The starting design is a 68-residue minibinder, modelled against a DNA-directed RNA polymerase sigma-70 factor from Ktedonobacterales. Every structure and every effect on binding described here is inferred by computation, and none has been observed in an experiment.

Target sequence: MLNSADEISPTDHGEMFRCYGPPIFTYLRLHASSREEAEDLTLDVFTAALGNPQLLTWSGPRQLGWLRRVAANKLTDSYRRANRRPAMALDQFAEILFDENDPVLVAQHREDYSQLHQHIQQLSPLQQQLLRLRYGHGLHTAEIAELLNKNEPAVRQMLSRTISLLRTMYNIPSTRNSKGERA

Starting design: DKEFREKMKELVEAIKEVKKKFREKGESPDKLYPEITELAKSFFKNDNSEQAYSILKFLLSVALGILP

The predicted pose of the binder on its target:
Amino acid sequence: MLNSADEISPTDHGEMFRCYGPPIFTYLRLHASSREEAEDLTLDVFTAALGNPQLLTWSGPRQLGWLRRVAANKLTDSYRRANRRPAMALDQFAEILFDENDPVLVAQHREDYSQLHQHIQQLSPLQQQLLRLRYGHGLHTAEIAELLNKNEPAVRQMLSRTISLLRTMYNIPSTRNSKGERA
Amino acid sequence: DKEFREKMKELVEAIKEVKKKFREKGESPDKLYPEITELAKSFFKNDNSEQAYSILKFLLSVALGILP
Repeated sequence: MLNSADEISPTDHGEMFRCYGPPIFTYLRLHASSREEAEDLTLDVFTAALGNPQLLTWSGPRQLGWLRRVAANKLTDSYRRANRRPAMALDQFAEILFDENDPVLVAQHREDYSQLHQHIQQLSPLQQQLLRLRYGHGLHTAEIAELLNKNEPAVRQMLSRTISLLRTMYNIPSTRNSKGERA
Repeated sequence: DKEFREKMKELVEAIKEVKKKFREKGESPDKLYPEITELAKSFFKNDNSEQAYSILKFLLSVALGILP
């Protein structure tokens, strides 16, 4: 509501890039695999903005919302173009998934990593993205929430449900219940 | 318009290639600035509008990694 906010309401691309460049770059830097990738994705986002002439006619919040959606889509495309997902630390992820910190038991579960990978691939695209962001890129739930435009409790709940689903899929024989011995 | 948009796309791709070359050689980012500035000047040499200047400054800020 300040006069300066009215003055930065962009009517041309130069003002738009100056106004929204920093927040879009900050968003991309938190989620890209490197600072250089974040820079390249930022350039791509604002190049896409040049291709949307209606963008300049929208309100500031709508402009920013659109730019963040484009940025999120380009992050996803960047992961796909690499033809290799950022590697999750499967041994550390297995420790979380199976609640184990015994080195002998962790080593025994490494033989099952292909099964774990296959179960991950059966998850929805959103669930797989959550795992990659959390365990592949090391983002905390607050950062994931910002990236996905969700609140942090929702991200925590979605991750918790994803982990529970993987435990069920991977531990089909573990339907024999040991609830009284949860560690 | 369309011609400006296509020039911007070409410039962005050229900037990315220069950045990739400097990264692969391990060269200092300080040497990156003159090369990108020269590219941008060639793309805008006959366009002195305030919009072109503002976009150039933004592209340089991103390419040099000096955005906050």

The binder meets a mostly helical patch of the target with its first and third helices. Along helix 1, Arg5 and Met8 rest on the target's Leu50, Lys9 on Thr47 and Val12 on Leu43. Further along, the binder's Lys16, Lys19 and Arg23 form salt bridges with an acidic stretch of the target made of Glu36, Glu39, Asp40 and Asp44.

From helix 3, Gln51 hydrogen-bonds to the target's His13, while Ile55, Phe58 and Val62 cover a largely nonpolar surface that includes Phe17, Phe46 and Leu43. The binder's tail reaches the target's Pro22, Phe25 and Arg35. Each step edits the working design, meaning the best one so far.

## Step 1: Positions 9, 63 and 66

With K9A+A63G+I66Y, the binder is predicted to bind more strongly. Lys9 lay against the target's Thr47, which the shorter alanine only grazes. Gly63 gives up a faint contact with the target's Glu39, and Tyr66 brushes Arg35 just as isoleucine did.

The new contacts appear in the tail, where the binder's Leu67 and Pro68 make backbone hydrogen bonds to the target's Arg35 and Arg29, respectively. A better-seated tail may explain the gain, though no single change can take the credit. All three carry forward.

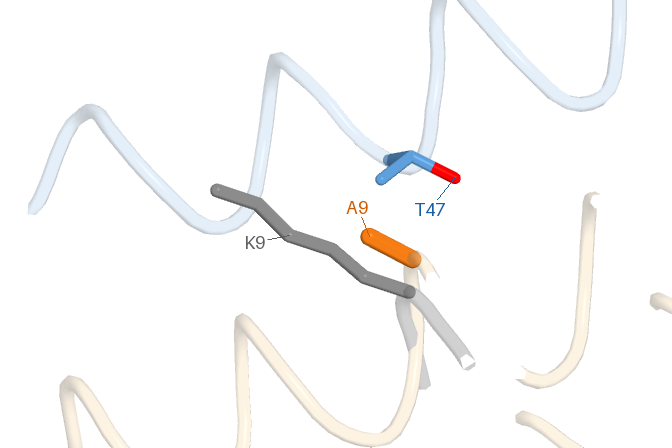
K9A beside the target's Thr47, with the old side chain in gray, the new one in orange and the target in blue. Each close-up shows one of several predicted models, with close polar atoms joined by dashes; the text counts only contacts that most of the models share.

## Step 2: Positions 12, 54 and 55

Predicted binding after V12I+S54Y+I55V is much weaker. Ile12 sits on the target's Leu43, as valine did. On helix 3, the bulky Tyr54 keeps serine's contact with the target's Gly14 and extends to Arg18, while the smaller Val55 holds Phe17 but loses His13.

Elsewhere, some contacts form and others go, including the binder's Lys16 packing against Asp40 and the tail's bond to Arg29. Reshaping two neighbors on helix 3 may disturb the fit. The working design stays as it was.

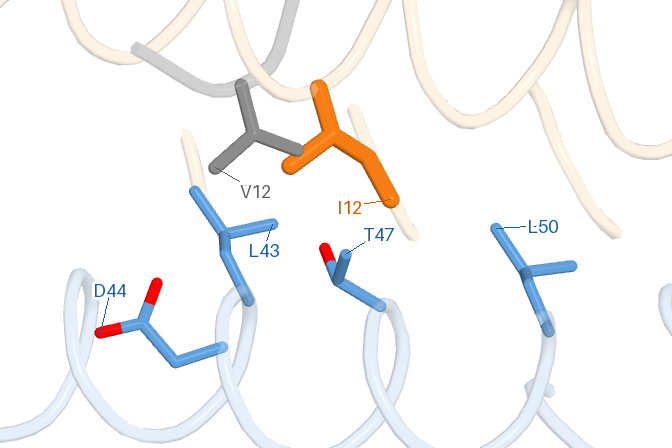
V12I, shown with the target's Leu43, Asp44, Thr47 and Leu50.

## Step 3: Positions 8 and 19

For M8F+K19R, the computed affinity improves on the working design. Met8 lay on the target's Leu50, and the broad ring of Phe8 reaches Thr47 and Phe17 as well. Arg19 keeps lysine's salt bridges to the target's Glu39 and Asp40 and adds a hydrogen bond to the backbone of Glu36.

Both changes make chemical sense: an aromatic ring covers more nonpolar surface, and arginine offers more hydrogen-bond donors with the same charge. The binder's Gln51 also gains a bond to the His13 backbone. The pair is kept, with the share due to each unknown.

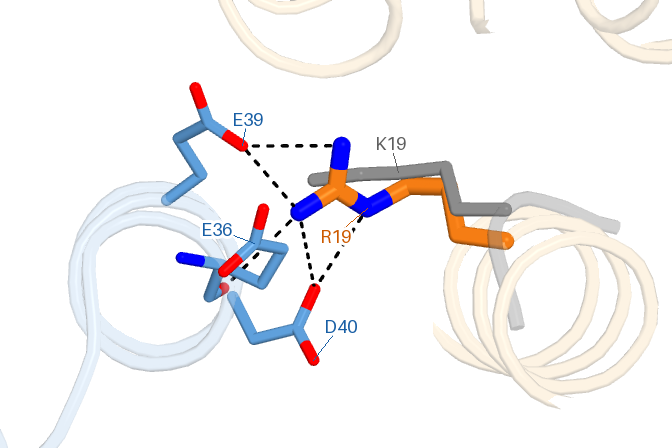
K19R among the target's Glu36, Glu39 and Asp40.

## Step 4: Positions 16 and 54

The K16Q+S54N form is expected to perform worse than the working design. Lys16 lay along the target's Asp40 and formed a salt bridge with Asp44. Gln16 hydrogen-bonds to Asp44 and the Asp40 backbone, but brings no charge. Asn54 meets the target's Gly14, as serine did.

The binder's Glu13 no longer sits close to the like-charged Asp44, yet the design still falls behind. Neutral hydrogen bonds may be a poor trade for a salt bridge on so acidic a surface. Neither change is kept.

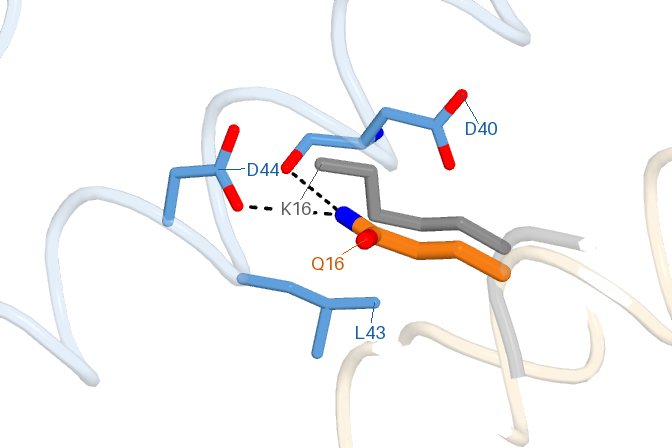
K16Q next to the target's Asp40, Leu43 and Asp44.

## Step 5: Positions 54 and 59

Changing the binder by S54G+L59M impairs predicted binding. Ser54 rested on the target's Gly14, and with no side chain, Gly54 hardly reaches it. Met59 is as marginal to the target's Leu43 as leucine was.

The binder's Gln51 gains packing against His13, evidently without making up the difference. Glycine tends to destabilize helices, which could add to the cost of the thinner contact. Both changes are dropped.

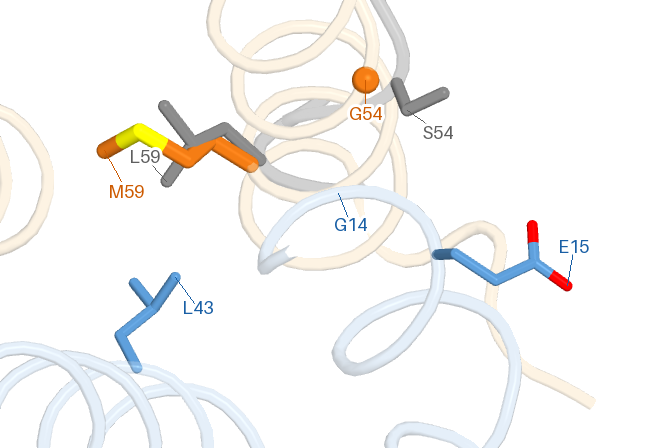
S54G and L59M, with the target's Gly14, Glu15 and Leu43.

## Step 6: Positions 12 and 51

If the binder takes V12I+Q51D, it is predicted to bind far less strongly. No reliable pose emerges, so only the old contacts can guide us. Val12 sat on the target's Leu43, while Gln51 lay against Asp12 and bonded to the His13 backbone.

Aspartate is shorter than glutamine, lacks its side-chain donor and would put negative charge beside the target's Asp12. That makes Q51D the likelier culprit, and the variant is set aside.

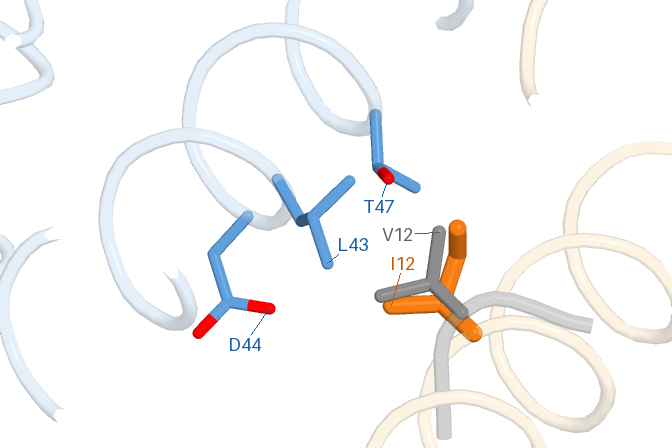
V12I near the target's Leu43, Asp44 and Thr47.

## Step 7: Positions 5 and 8

Modelled binding after R5E+F8H is far weaker, and the binder's placement becomes uncertain. In the working design, Arg5 lies over the target's Leu50 and Gly51, and Phe8 spans Phe17, Thr47 and Leu50.

Histidine keeps a ring at position 8, but a smaller, more polar one that probably suits this greasy patch less well. Glutamate at position 5 also adds negative charge to a helix facing an acidic partner. Neither carries forward.

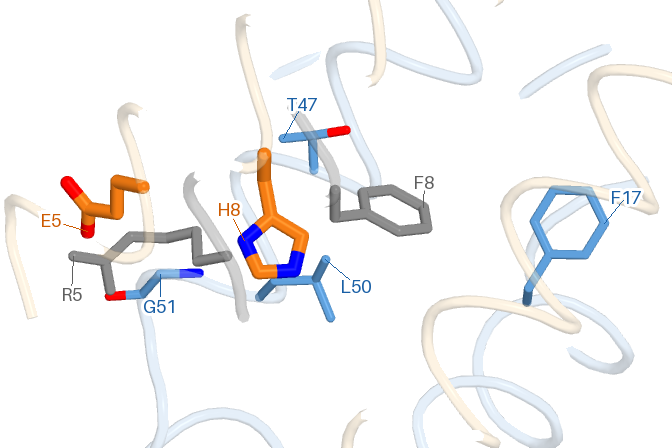
R5E and F8H, with the target's Phe17, Thr47, Leu50 and Gly51.

## Step 8: Positions 13 and 16

With E13L+K16E, predicted affinity declines sharply, and the model cannot settle on a pose. Replacing the binder's Glu13 removes a negative charge near the target's Asp44, but Glu16 installs another where lysine made its salt bridge.

Repulsion from the target's Asp40 and Asp44 is a plausible cause, in keeping with step 4. Any merit in Leu13 is hidden, and the working design stands.

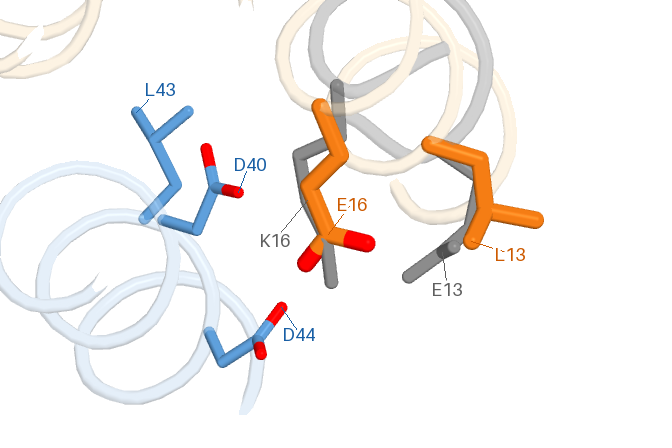
E13L and K16E laid onto the earlier design's pose, beside the target's Asp40, Leu43 and Asp44.

## Step 9: Positions 8, 9 and 55

The F8L+A9V+I55R form is predicted to fare far worse than the working design. It has no dependable binding mode to inspect. The binder's Phe8 and Ile55 both touched the target's Phe17, with Ile55 also against His13, while Ala9 only skimmed Thr47.

Leucine offers less surface than phenylalanine, valine is less comfortable in a helix than alanine, and arginine brings charge to a nonpolar contact. Any of these could contribute, and all are discarded.

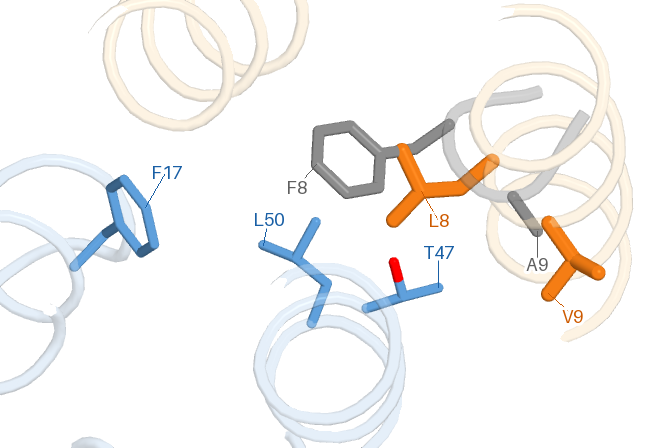
F8L and A9V, with the target's Phe17, Thr47 and Leu50.

## Step 10: Positions 4 and 51

The binder is changed by F4Y+Q51K, and the computed result is a large loss in binding. Phe4 packed against the target's Leu50, which Tyr4 scarcely meets. Lys51 loses glutamine's hold on the target's Asp12 and the His13 backbone, leaving a glancing contact with Gly14.

Lysine might seem a natural partner for Asp12, but no salt bridge appears. With step 6, this suggests that glutamine's fit matters more here than charge, although Tyr4 may share the blame. Neither change stays.

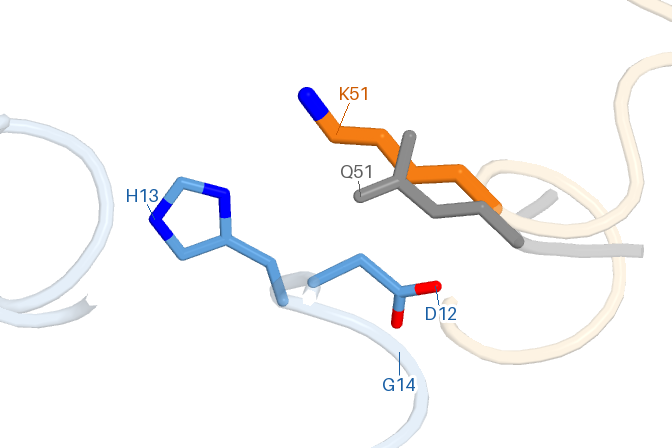
Q51K beside the target's Asp12, His13 and Gly14.

## Step 11: Positions 4 and 9

Given F4H+A9D, the binder is expected to bind much less strongly. The prediction offers no trustworthy pose. His4 puts a more polar ring where phenylalanine covered the target's Leu50, echoing the previous step.

Asp9 replaces an alanine at the edge of the target's Thr47 with an acid, about a helical turn from its Asp44. Poorer packing and charge repulsion are both plausible, and the working design is unchanged.

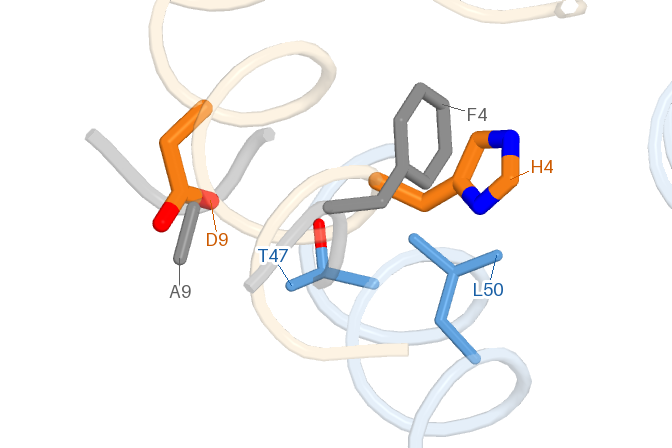
F4H and A9D near the target's Thr47 and Leu50.

## Step 12: Positions 8 and 9

Binding after F8L+A9S is predicted to be much weaker. Leu8 still meets the target's Thr47 and Leu50 but not Phe17, and Ser9 loses alanine's light touch on Thr47.

The whole pose shifts. The binder's Val12 and Arg23 pick up contacts, but Arg5 leaves the target's Leu50, and Arg19 and Gln51 lose their bonds to the target backbone. The bulk of Phe8 may help seat the binder, though serine's effect cannot be separated. Both changes are dropped.

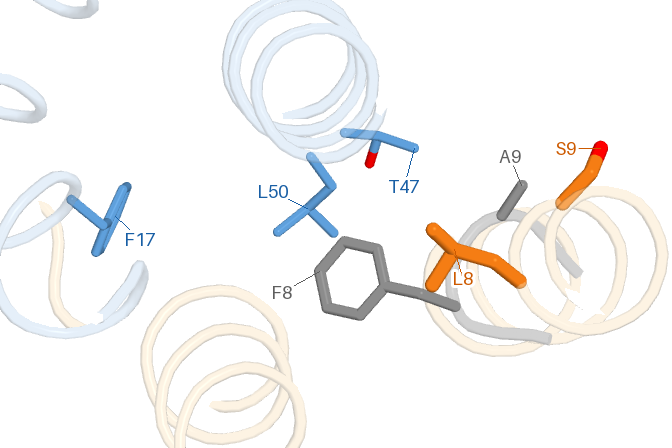
F8L and A9S, shown with the target's Phe17, Thr47 and Leu50.

## Step 13: Positions 12 and 63

For V12I+G63A, modelled affinity rises above that of the working design. Ile12 lies on the target's Leu43 as valine did, with one more carbon to offer. Ala63, a return to the starting residue, has no steady contact with the target, and neither did glycine. The binder's Phe8 even loses touch with Phe17.

The contacts do not explain this gain, though snugger packing or a steadier helix 3 might. Both changes carry forward, which suggests that the losses in steps 2 and 6 came from the changes accompanying V12I.

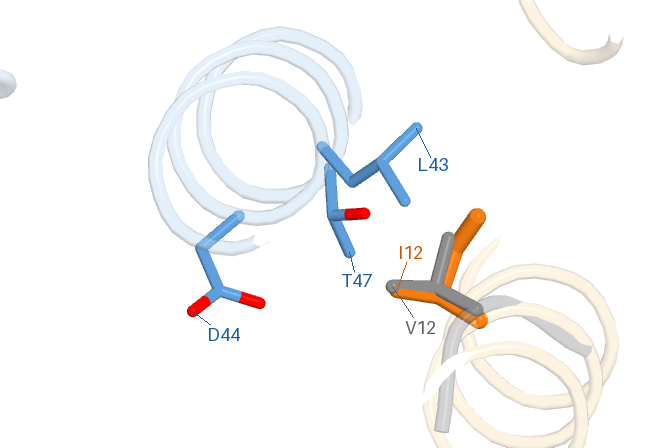
V12I with the target's Leu43, Asp44 and Thr47.

## Step 14: Positions 5 and 33

The R5H+Y33R form is predicted to outperform the working design. His5 keeps arginine's contacts with the target's Leu50 and Gly51, and also packs against Thr47 and hydrogen-bonds to its backbone. A compact ring with a hydrogen-bond donor seems well matched to this spot.

Position 33, on the binder's helix 2, makes no lasting contact with the target as either tyrosine or arginine, though it could act through overall charge or the fold. Both changes join the working design.

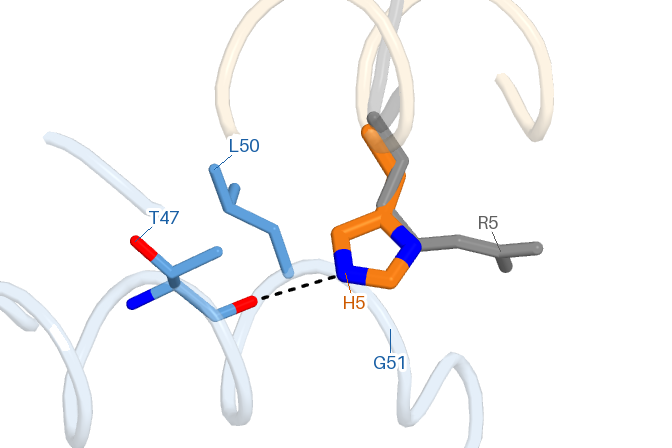
R5H against the target's Thr47, Leu50 and Gly51.

## Step 15: Positions 3 and 16

Changing the binder by E3Y+K16Q severely impairs predicted binding. No convincing pose remains. The binder's Glu3 had no steady partner on the target, whereas Lys16 engaged Asp40 and Asp44.

Glutamine again removes the charge behind that salt bridge. The drop is larger than in step 4, so Tyr3 or the intervening changes may also matter. The variant is not kept.

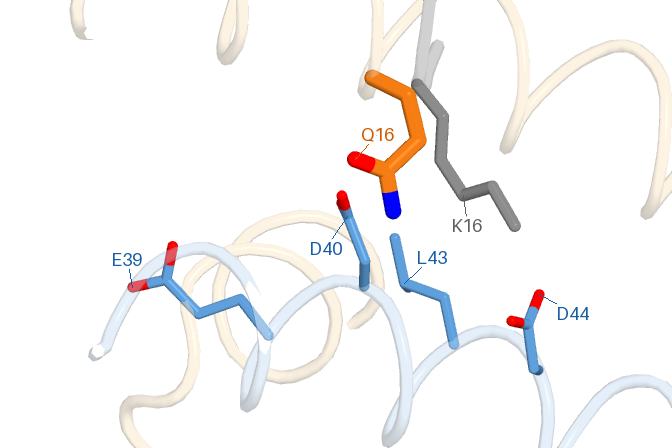
K16Q laid onto the earlier design's pose, with the target's Glu39, Asp40, Leu43 and Asp44.

## Step 16: Positions 5, 54 and 67

With H5R+S54N+L67E, the binder is predicted to bind less strongly. Arg5 keeps the target's Leu50 but loses histidine's contacts with Thr47 and Gly51. Asn54 stays on Gly14. In the tail, Leu67 lay on the target's Phe25 and made a backbone bond to Arg35, while Glu67 merely brushes Arg35.

The binder's Phe8, Ile55 and Pro68 gain contacts, but these apparently do not offset the losses at both ends of the chain. None of the changes is adopted.

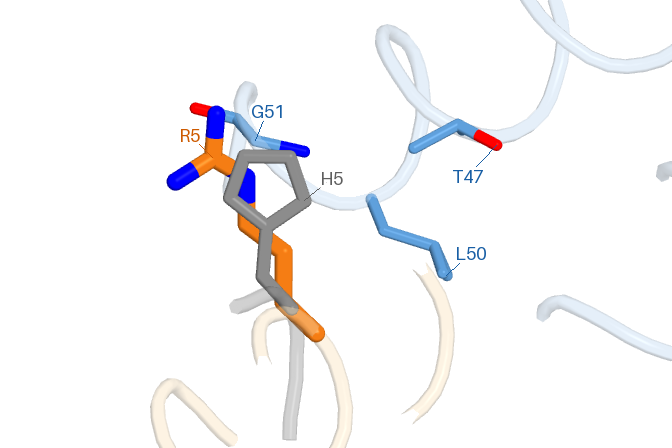
H5R beside the target's Thr47, Leu50 and Gly51.

## What this target wants

The best design comes from step 14. It differs from the start by R5H+M8F+K9A+V12I+K19R+Y33R+I66Y, and is predicted to bind far better, with a confidently modelled interface.

Final design: DKEFHEKFAELIEAIKEVRKKFREKGESPDKLRPEITELAKSFFKNDNSEQAYSILKFLLSVALGYLP

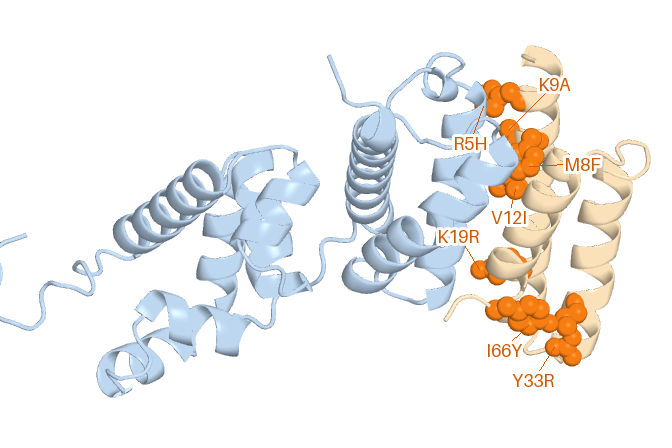
The final complex, with the target in pale blue, the binder in pale orange and the side chains that differ from the start as orange spheres.

Since the changes always came in groups, the lessons for single positions are inferences. Early in helix 1, the predictions favor close packing on the target's Leu43, Thr47 and Leu50: phenylalanine at binder positions 4 and 8, isoleucine at 12, a small alanine at 9, and histidine at 5 to bond with the Thr47 backbone. Further along, they favor positive charge, with Lys16 and Arg19 facing the target's Glu39, Asp40 and Asp44, and Arg23 against Glu36.

On helix 3, the favored designs keep Gln51 for the target's His13 backbone, a small Ser54 against Gly14, and nonpolar Ile55 on Phe17. The binder's Phe58 and Val62 complete that surface but were never varied. In the tail, Leu67 covers the target's Phe25 while the backbone bonds to Arg35.

The predictions argue against removing or reversing the charge at position 16, putting a charge at 51 or 55, and using smaller or more polar residues at 4 and 8. Every variant that introduced an acidic residue also fell behind, as might be expected against so acidic a site.